Replacements in a minibinder against a gammaproteobacterial orphan protein

The target is an orphan protein from Gammaproteobacteria.

Target sequence: MVKRFSKYLIAISFYMGLVASATGHTYFFGVSELNVNPETQHLEIIHQYTGHDIENAIAQSKQIHFSAEHKHYDLYIQQYFERQFTLSRNQVNIPLNWLGFEVISGKVIAYQESQQQSFLPQLVVKNAILIDTYPKQVNTVNFQGKDLQGVALFGSLTFDYRIKEAIITPQTDH

Starting binder: MRVRVLDAHILQLPTPDGIHYVLVLKVLFGGRIERIFVRAFENLRGEIEVDSARDRDGNKADIDDDEILEIVERELARQRR

Folding the sequences together gives this model.
């Protein structure tokens, strides 16, 4: 008998470990985690992307030299993620609060949260991070929260140059 | 020198073996405001271990390890209320 939750929990642990060990590669792959905090009901977001690619995308977009010494480094990183990753429901934007970012082993790890989201279905995720700069970029958004009945809901969404927007749907086996 | 926490956000990533936390802290330390990222793990018995405390650039934060653990335990307790 295969337990549904163990599959997703293994996948979450794998992504965390894999991203930490794969830093420094030039693979066009990015990951975001969308987790509803059961204590606060805030939607918490962790992005993990190749730092050099983020810097190059910003440099290209603004036609500037851009590195960690740039006087607006933190601000331009924030603006980039805020522009390229958005959430909405019923065509209404869900504001995201920028918490900050860090650089670890060549990765930019960025943190955002929303106000309370007690369920995930019908949430529309727009993810264009690095996609306009690198046509081979593939982004995964892993989500964990609850459906409309309060039952655990896990899954992932995939984004590339053809598909920059996706909707979280109820699982059919509820 | 004591660290004053001005702002704290706690993100959770549950796993089969426990809960991984990232604490995104804004602190007043030595007359400066700094952002510190603390990674911690809570095992299934509720025991908390601090894995790292780093600034934005990945350098070890210049805050005593015991004070980091105090901050982590206090902030987790606040979230659970």

All structures here are computer models, and all binding effects are predicted from them rather than measured.

Mutant 1. Q: Verdict on R39L with R56K? A: Highly detrimental to predicted binding, so the starting design remains the incumbent, the best so far. On the binder's third strand, R39 forms a salt bridge with target E102 and a hydrogen bond to target Y111; leucine trades both for contact with target F5. In a binder loop, K56 keeps arginine's salt bridge to target D74 and backbone bond to V103, but stops packing against F101 and E102. Losing R39's polar contacts may be the larger cost.

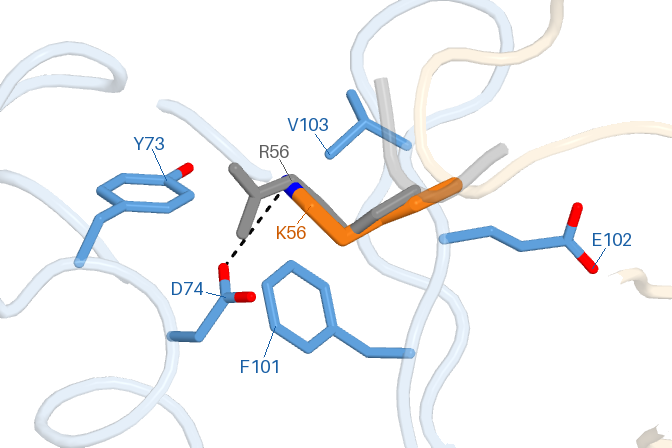
R56K near target D74, F101, E102 and V103, with the old side chain gray, the new one orange and target residues blue. Dashes in these pictures mark polar contacts in a single prediction; the text counts only contacts that most of the models share.

Mutant 2. Q: Is the R35K, R56Q mutant a stronger or weaker binder than the incumbent? A: Neither; it is predicted to be about on par, and the incumbent stays. On the binder's third strand, K35 preserves the hydrogen bond to the backbone of target L99. Binder Q56 only grazes target D74, suggesting that arginine's contacts there are dispensable in this design.

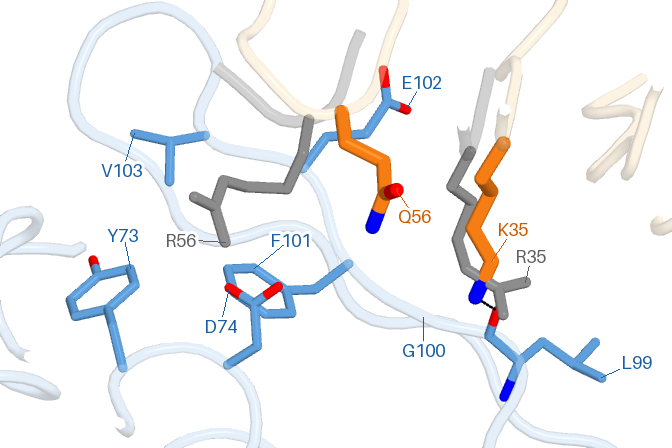
R56Q and R35K beside target D74, L99, F101 and V103.

Mutant 3. Q: How do F37W and R39Q affect the bound state? A: The modelled complex is greatly destabilised, and neither is kept. Binder F37, on the third strand, ordinarily rests against target F101, E102 and Y111. Tryptophan may be too bulky there, and glutamine lacks R39's charge, but the mutant cannot be placed reliably enough to check either idea.

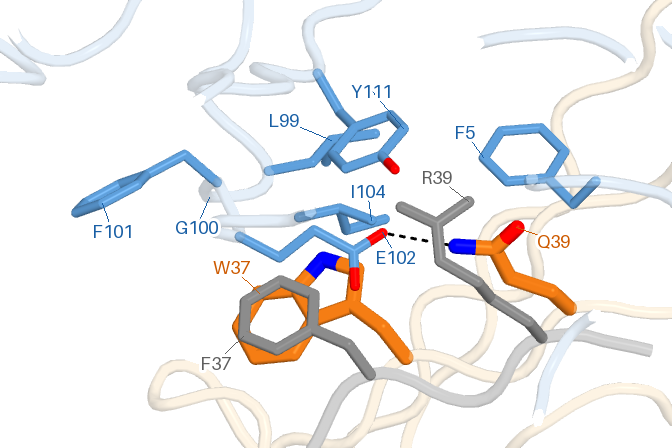
F37W and R39Q with target F101, E102 and Y111.

Mutant 4. Q: Are H20Y and R35N good or bad news for binding? A: Neither, by prediction, so the incumbent stands. On the binder's second strand, H20 has no lasting contact, and tyrosine merely brushes target Y8. The shorter N35 loses the binder's hydrogen bond to the target's L99 backbone, which therefore seems nonessential.

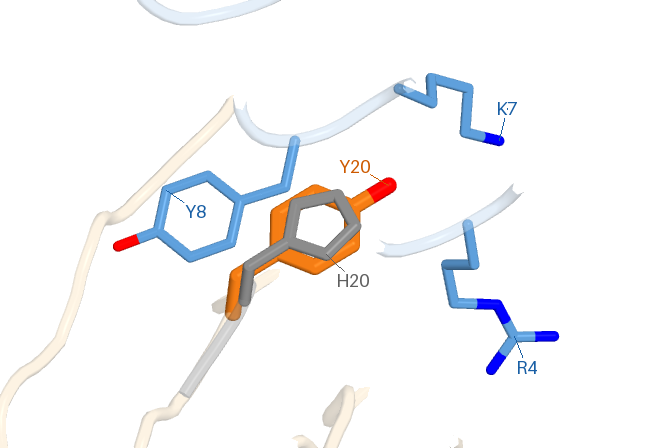
H20Y near target R4, K7 and Y8.

Mutant 5. Q: What verdict would you give I10Y with V22Y? A: Unfavourable; predicted binding falls steeply, and both are dropped. On the binder's first strand, I10 skims target N37 and E44, whereas Y10 hydrogen-bonds to target E39. On the second, Y22 touches target I46 as well as valine's partner, Y111. However, binder R39 loses its bond to target Y111, and binder Q79 leaves target T40. The larger rings may disturb the surrounding fit.

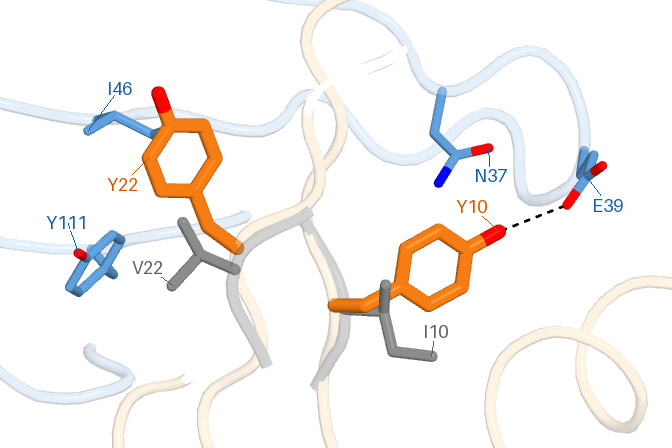
I10Y and V22Y with target N37, E39, I46 and Y111.

Mutant 6. Q: Are L13M and R56H tolerated without loss of affinity? A: No, predicted affinity drops, and the incumbent stays. On the binder's first strand, M13 reaches target I46, where leucine had no stable partner. Binder H56 hydrogen-bonds to target D74 and the F101 backbone, but gives up the salt bridge and the backbone bond to target V103. Either replacement could be responsible.

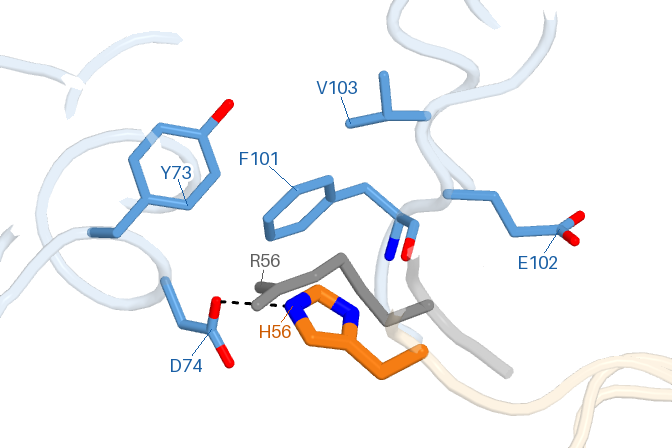
R56H beside target D74, F101 and V103.

Mutant 7. Q: Verdict on L11V with R56K? A: Strongly detrimental in the prediction; neither is kept. On the binder's first strand, L11 lies against target E44, I46 and Y111, while the shorter valine reaches only I46. Binder K56 again holds target D74 and V103. Lost packing is a plausible cause, though R56K also appears in mutant 1 and may share the blame.

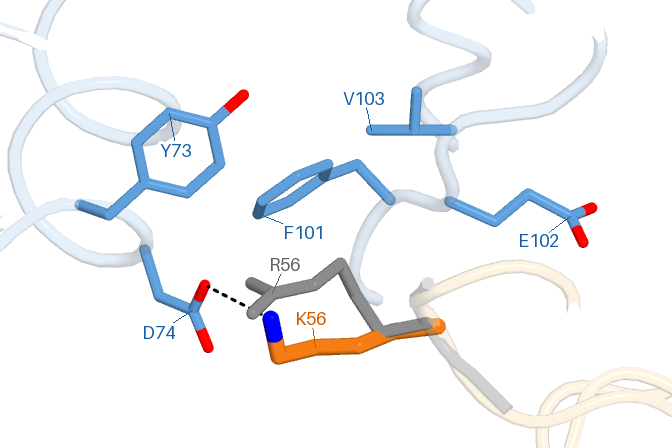
R56K with target Y73, D74 and V103.

Mutant 8. Q: Does the T15M, F37M mutant bind more strongly or more weakly than the incumbent? A: More weakly, as modelled, so it is set aside. Binder position 15, on the first strand, makes no lasting contact either way. Binder M37 retains phenylalanine's partners and touches target G100, but the binder shifts, and its Q12, V24 and R56 lose packing against target N37, Y111 and F101, respectively. A flat ring may seat it better than a flexible chain.

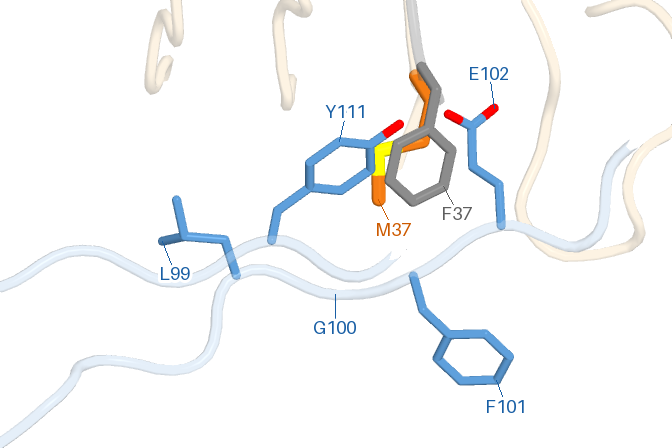
F37M beside target G100, F101, E102 and Y111.

Mutant 9. Q: How would you characterise the impact of R39F and G58M on the bound state? A: It is predicted to be severely destabilised, and the incumbent remains. Phenylalanine cannot reproduce R39's polar bonds to target E102 and Y111, and methionine adds bulk where the binder's loop glycine just reaches target V103. With no dependable model of the complex, the cause stays uncertain.

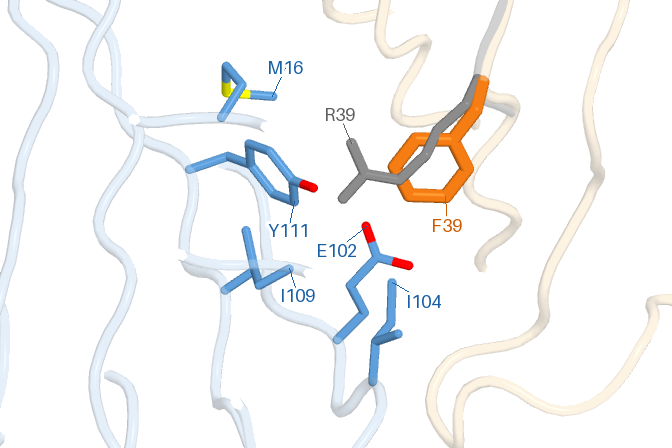
R39F overlaid on the earlier design's pose, near target E102, I104 and Y111.

Mutant 10. Q: Are R35Q and R39H good or bad news for binding? A: Good news, by prediction, and this mutant becomes the incumbent. Binder Q35 maintains the bond to the target's L99 backbone. Binder H39 packs against and hydrogen-bonds to target E102, replacing the salt bridge and the bond to Y111, while binder D51 gains contact with target R4. A compact polar ring may suit E102, although neither replacement is tested alone.

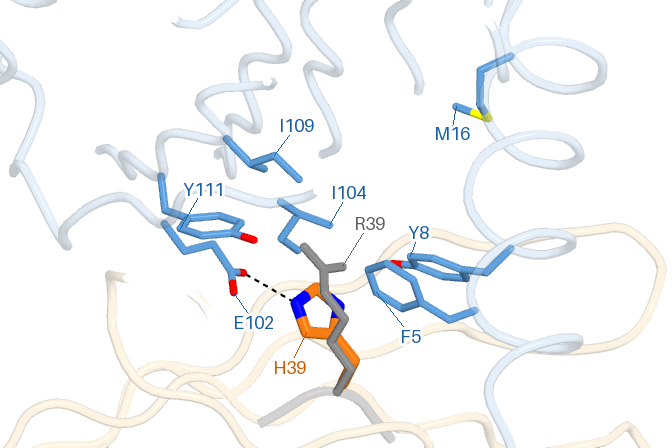
R39H with target F5, E102, I104 and Y111.

Mutant 11. Q: What verdict would you give H20Y with R56A? A: Neutral; computed binding is about flat, and neither is adopted. The binder shifts, its position 20 moves from target Y8 to L9, and its D51 leaves target R4. Binder A56 loses arginine's hold on target D74, F101 and V103, again suggesting that these contacts can be spared.

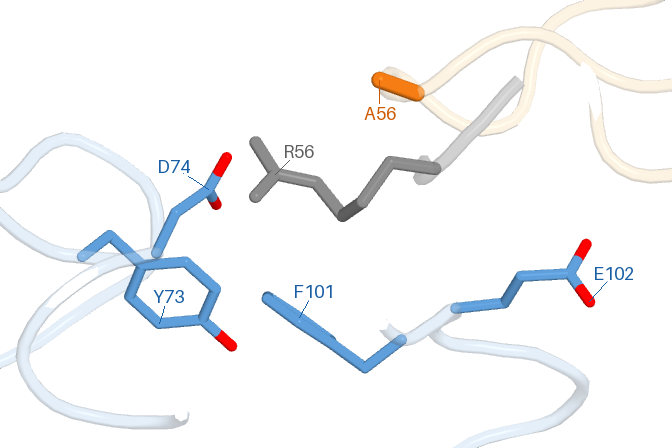
R56A near target Y73, D74, F101 and E102.

Mutant 12. Q: Are L11Q and E49Q tolerated without loss of affinity? A: No, expected affinity falls sharply, and both are discarded. Binder Q11 keeps leucine's contacts with target E44, I46, L99 and Y111 and adds a hydrogen bond to the target's Q112 backbone. On the binder's fourth strand, Q49 loses a faint contact with target R4; binder D51 and R80 also part from target R4 and E39. Burying an amide among largely hydrophobic neighbours may cost more than the new bond repays.

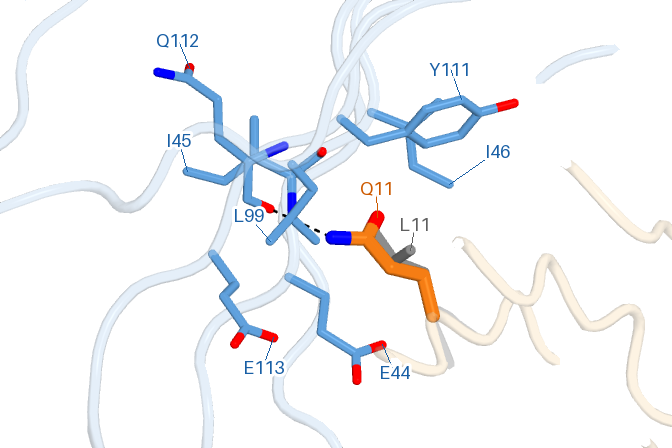
L11Q among target E44, I46, L99, Y111 and Q112.

Mutant 13. Q: Verdict on I10V with V50A? A: Beneficial to predicted binding, making this the new incumbent. Binder V10 turns a glancing contact with target N37 into a backbone hydrogen bond. On the fourth strand, A50 brushes target R4 and F5, where valine had no lasting contact. The binder shifts: its D51 moves from target R4 to target I10, its R56 gains target Y73, and its F37 leaves target G100. The smaller side chains may together allow better seating.

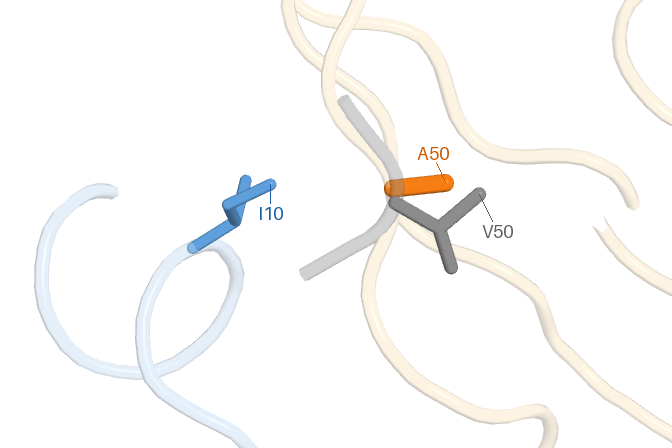
V50A near target I10, with the old binder overlaid on the new pose.

Mutant 14. Q: Is the L11R, R56N mutant a stronger or weaker binder than the incumbent? A: Far weaker, by prediction, so the incumbent holds. Binder R11 gains salt bridges to target E44 and E113 but abandons I46 and Y111. Binder N56 keeps the backbone bond to target V103, with a hydrogen bond replacing the D74 salt bridge. The binder moves, and its H9 and Q12 lose bonds to target E113 and E44. Charge pairing seems a poor substitute for leucine's hydrophobic fit.

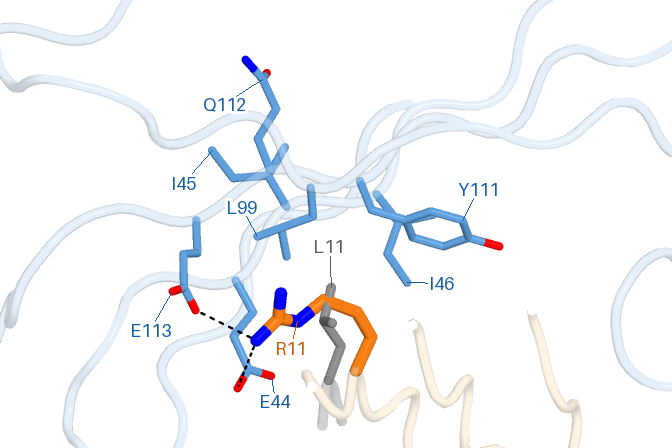
L11R among target E44, I46, Y111 and E113.

Mutant 15. Q: How do D51K and R56Q affect the bound state? A: The modelled complex is destabilised, and neither is kept. The binder's loop residue D51 rests on target I10 and hydrogen-bonds to its backbone; lysine does neither. Binder Q56 loses target Y73, D74, F101 and V103, and in the shifted complex binder H39 stops packing against target E102. Since mutant 2 tolerates R56Q, D51K is the likelier cause, though the background differs.

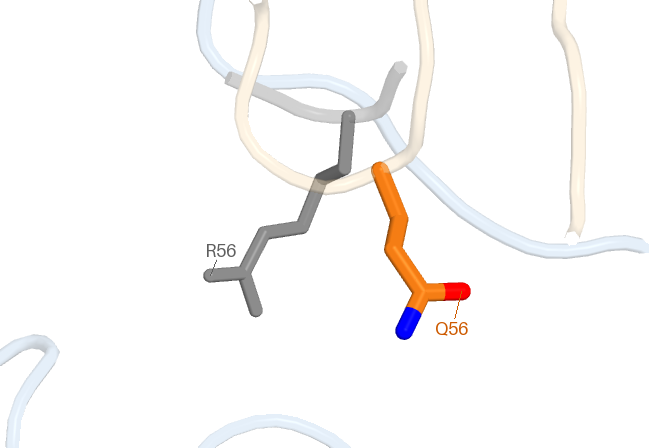
R56Q, with the old binder overlaid on the new pose and no target residue near enough to draw.

The best design is mutant 13, which carries I10V, R35Q, R39H and V50A and is predicted to bind far better than the start.

Final binder: MRVRVLDAHVLQLPTPDGIHYVLVLKVLFGGRIEQIFVHAFENLRGEIEADSARDRDGNKADIDDDEILEIVERELARQRR

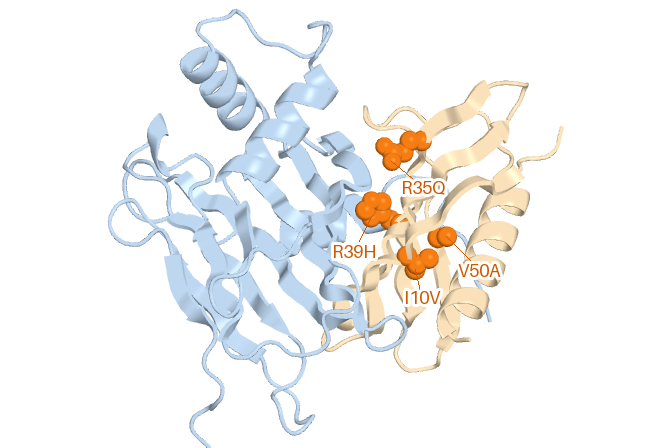
The final complex, with the target pale blue, the binder pale orange and the side chains at I10V, R35Q, R39H and V50A as orange spheres.

The predictions favour a hydrophobic strand face, binder L11, V22, V24 and F37, against target I46, L99, F101 and Y111. Leucine at 11 and phenylalanine at 37 look worth keeping, although every replacement is tested in a pair. Alongside them, binder H9 hydrogen-bonds to target E113, and binder V10 and Q12 make backbone bonds to target N37 and E44.

At binder position 39, the predictions favour histidine or arginine facing target E102; mutants carrying leucine, glutamine or phenylalanine fare much worse. They also favour the smaller V10 and A50 together, and probably aspartate at 51 against target I10. Binder position 35 accepts several polar side chains. R56 can sometimes be spared, but no mutant replacing it improves predicted binding.

The predictions argue against a shorter, polar or charged residue at binder position 11, methionine or tryptophan at 37, and paired tyrosines at 10 and 22, even where these add a hydrogen bond or salt bridge.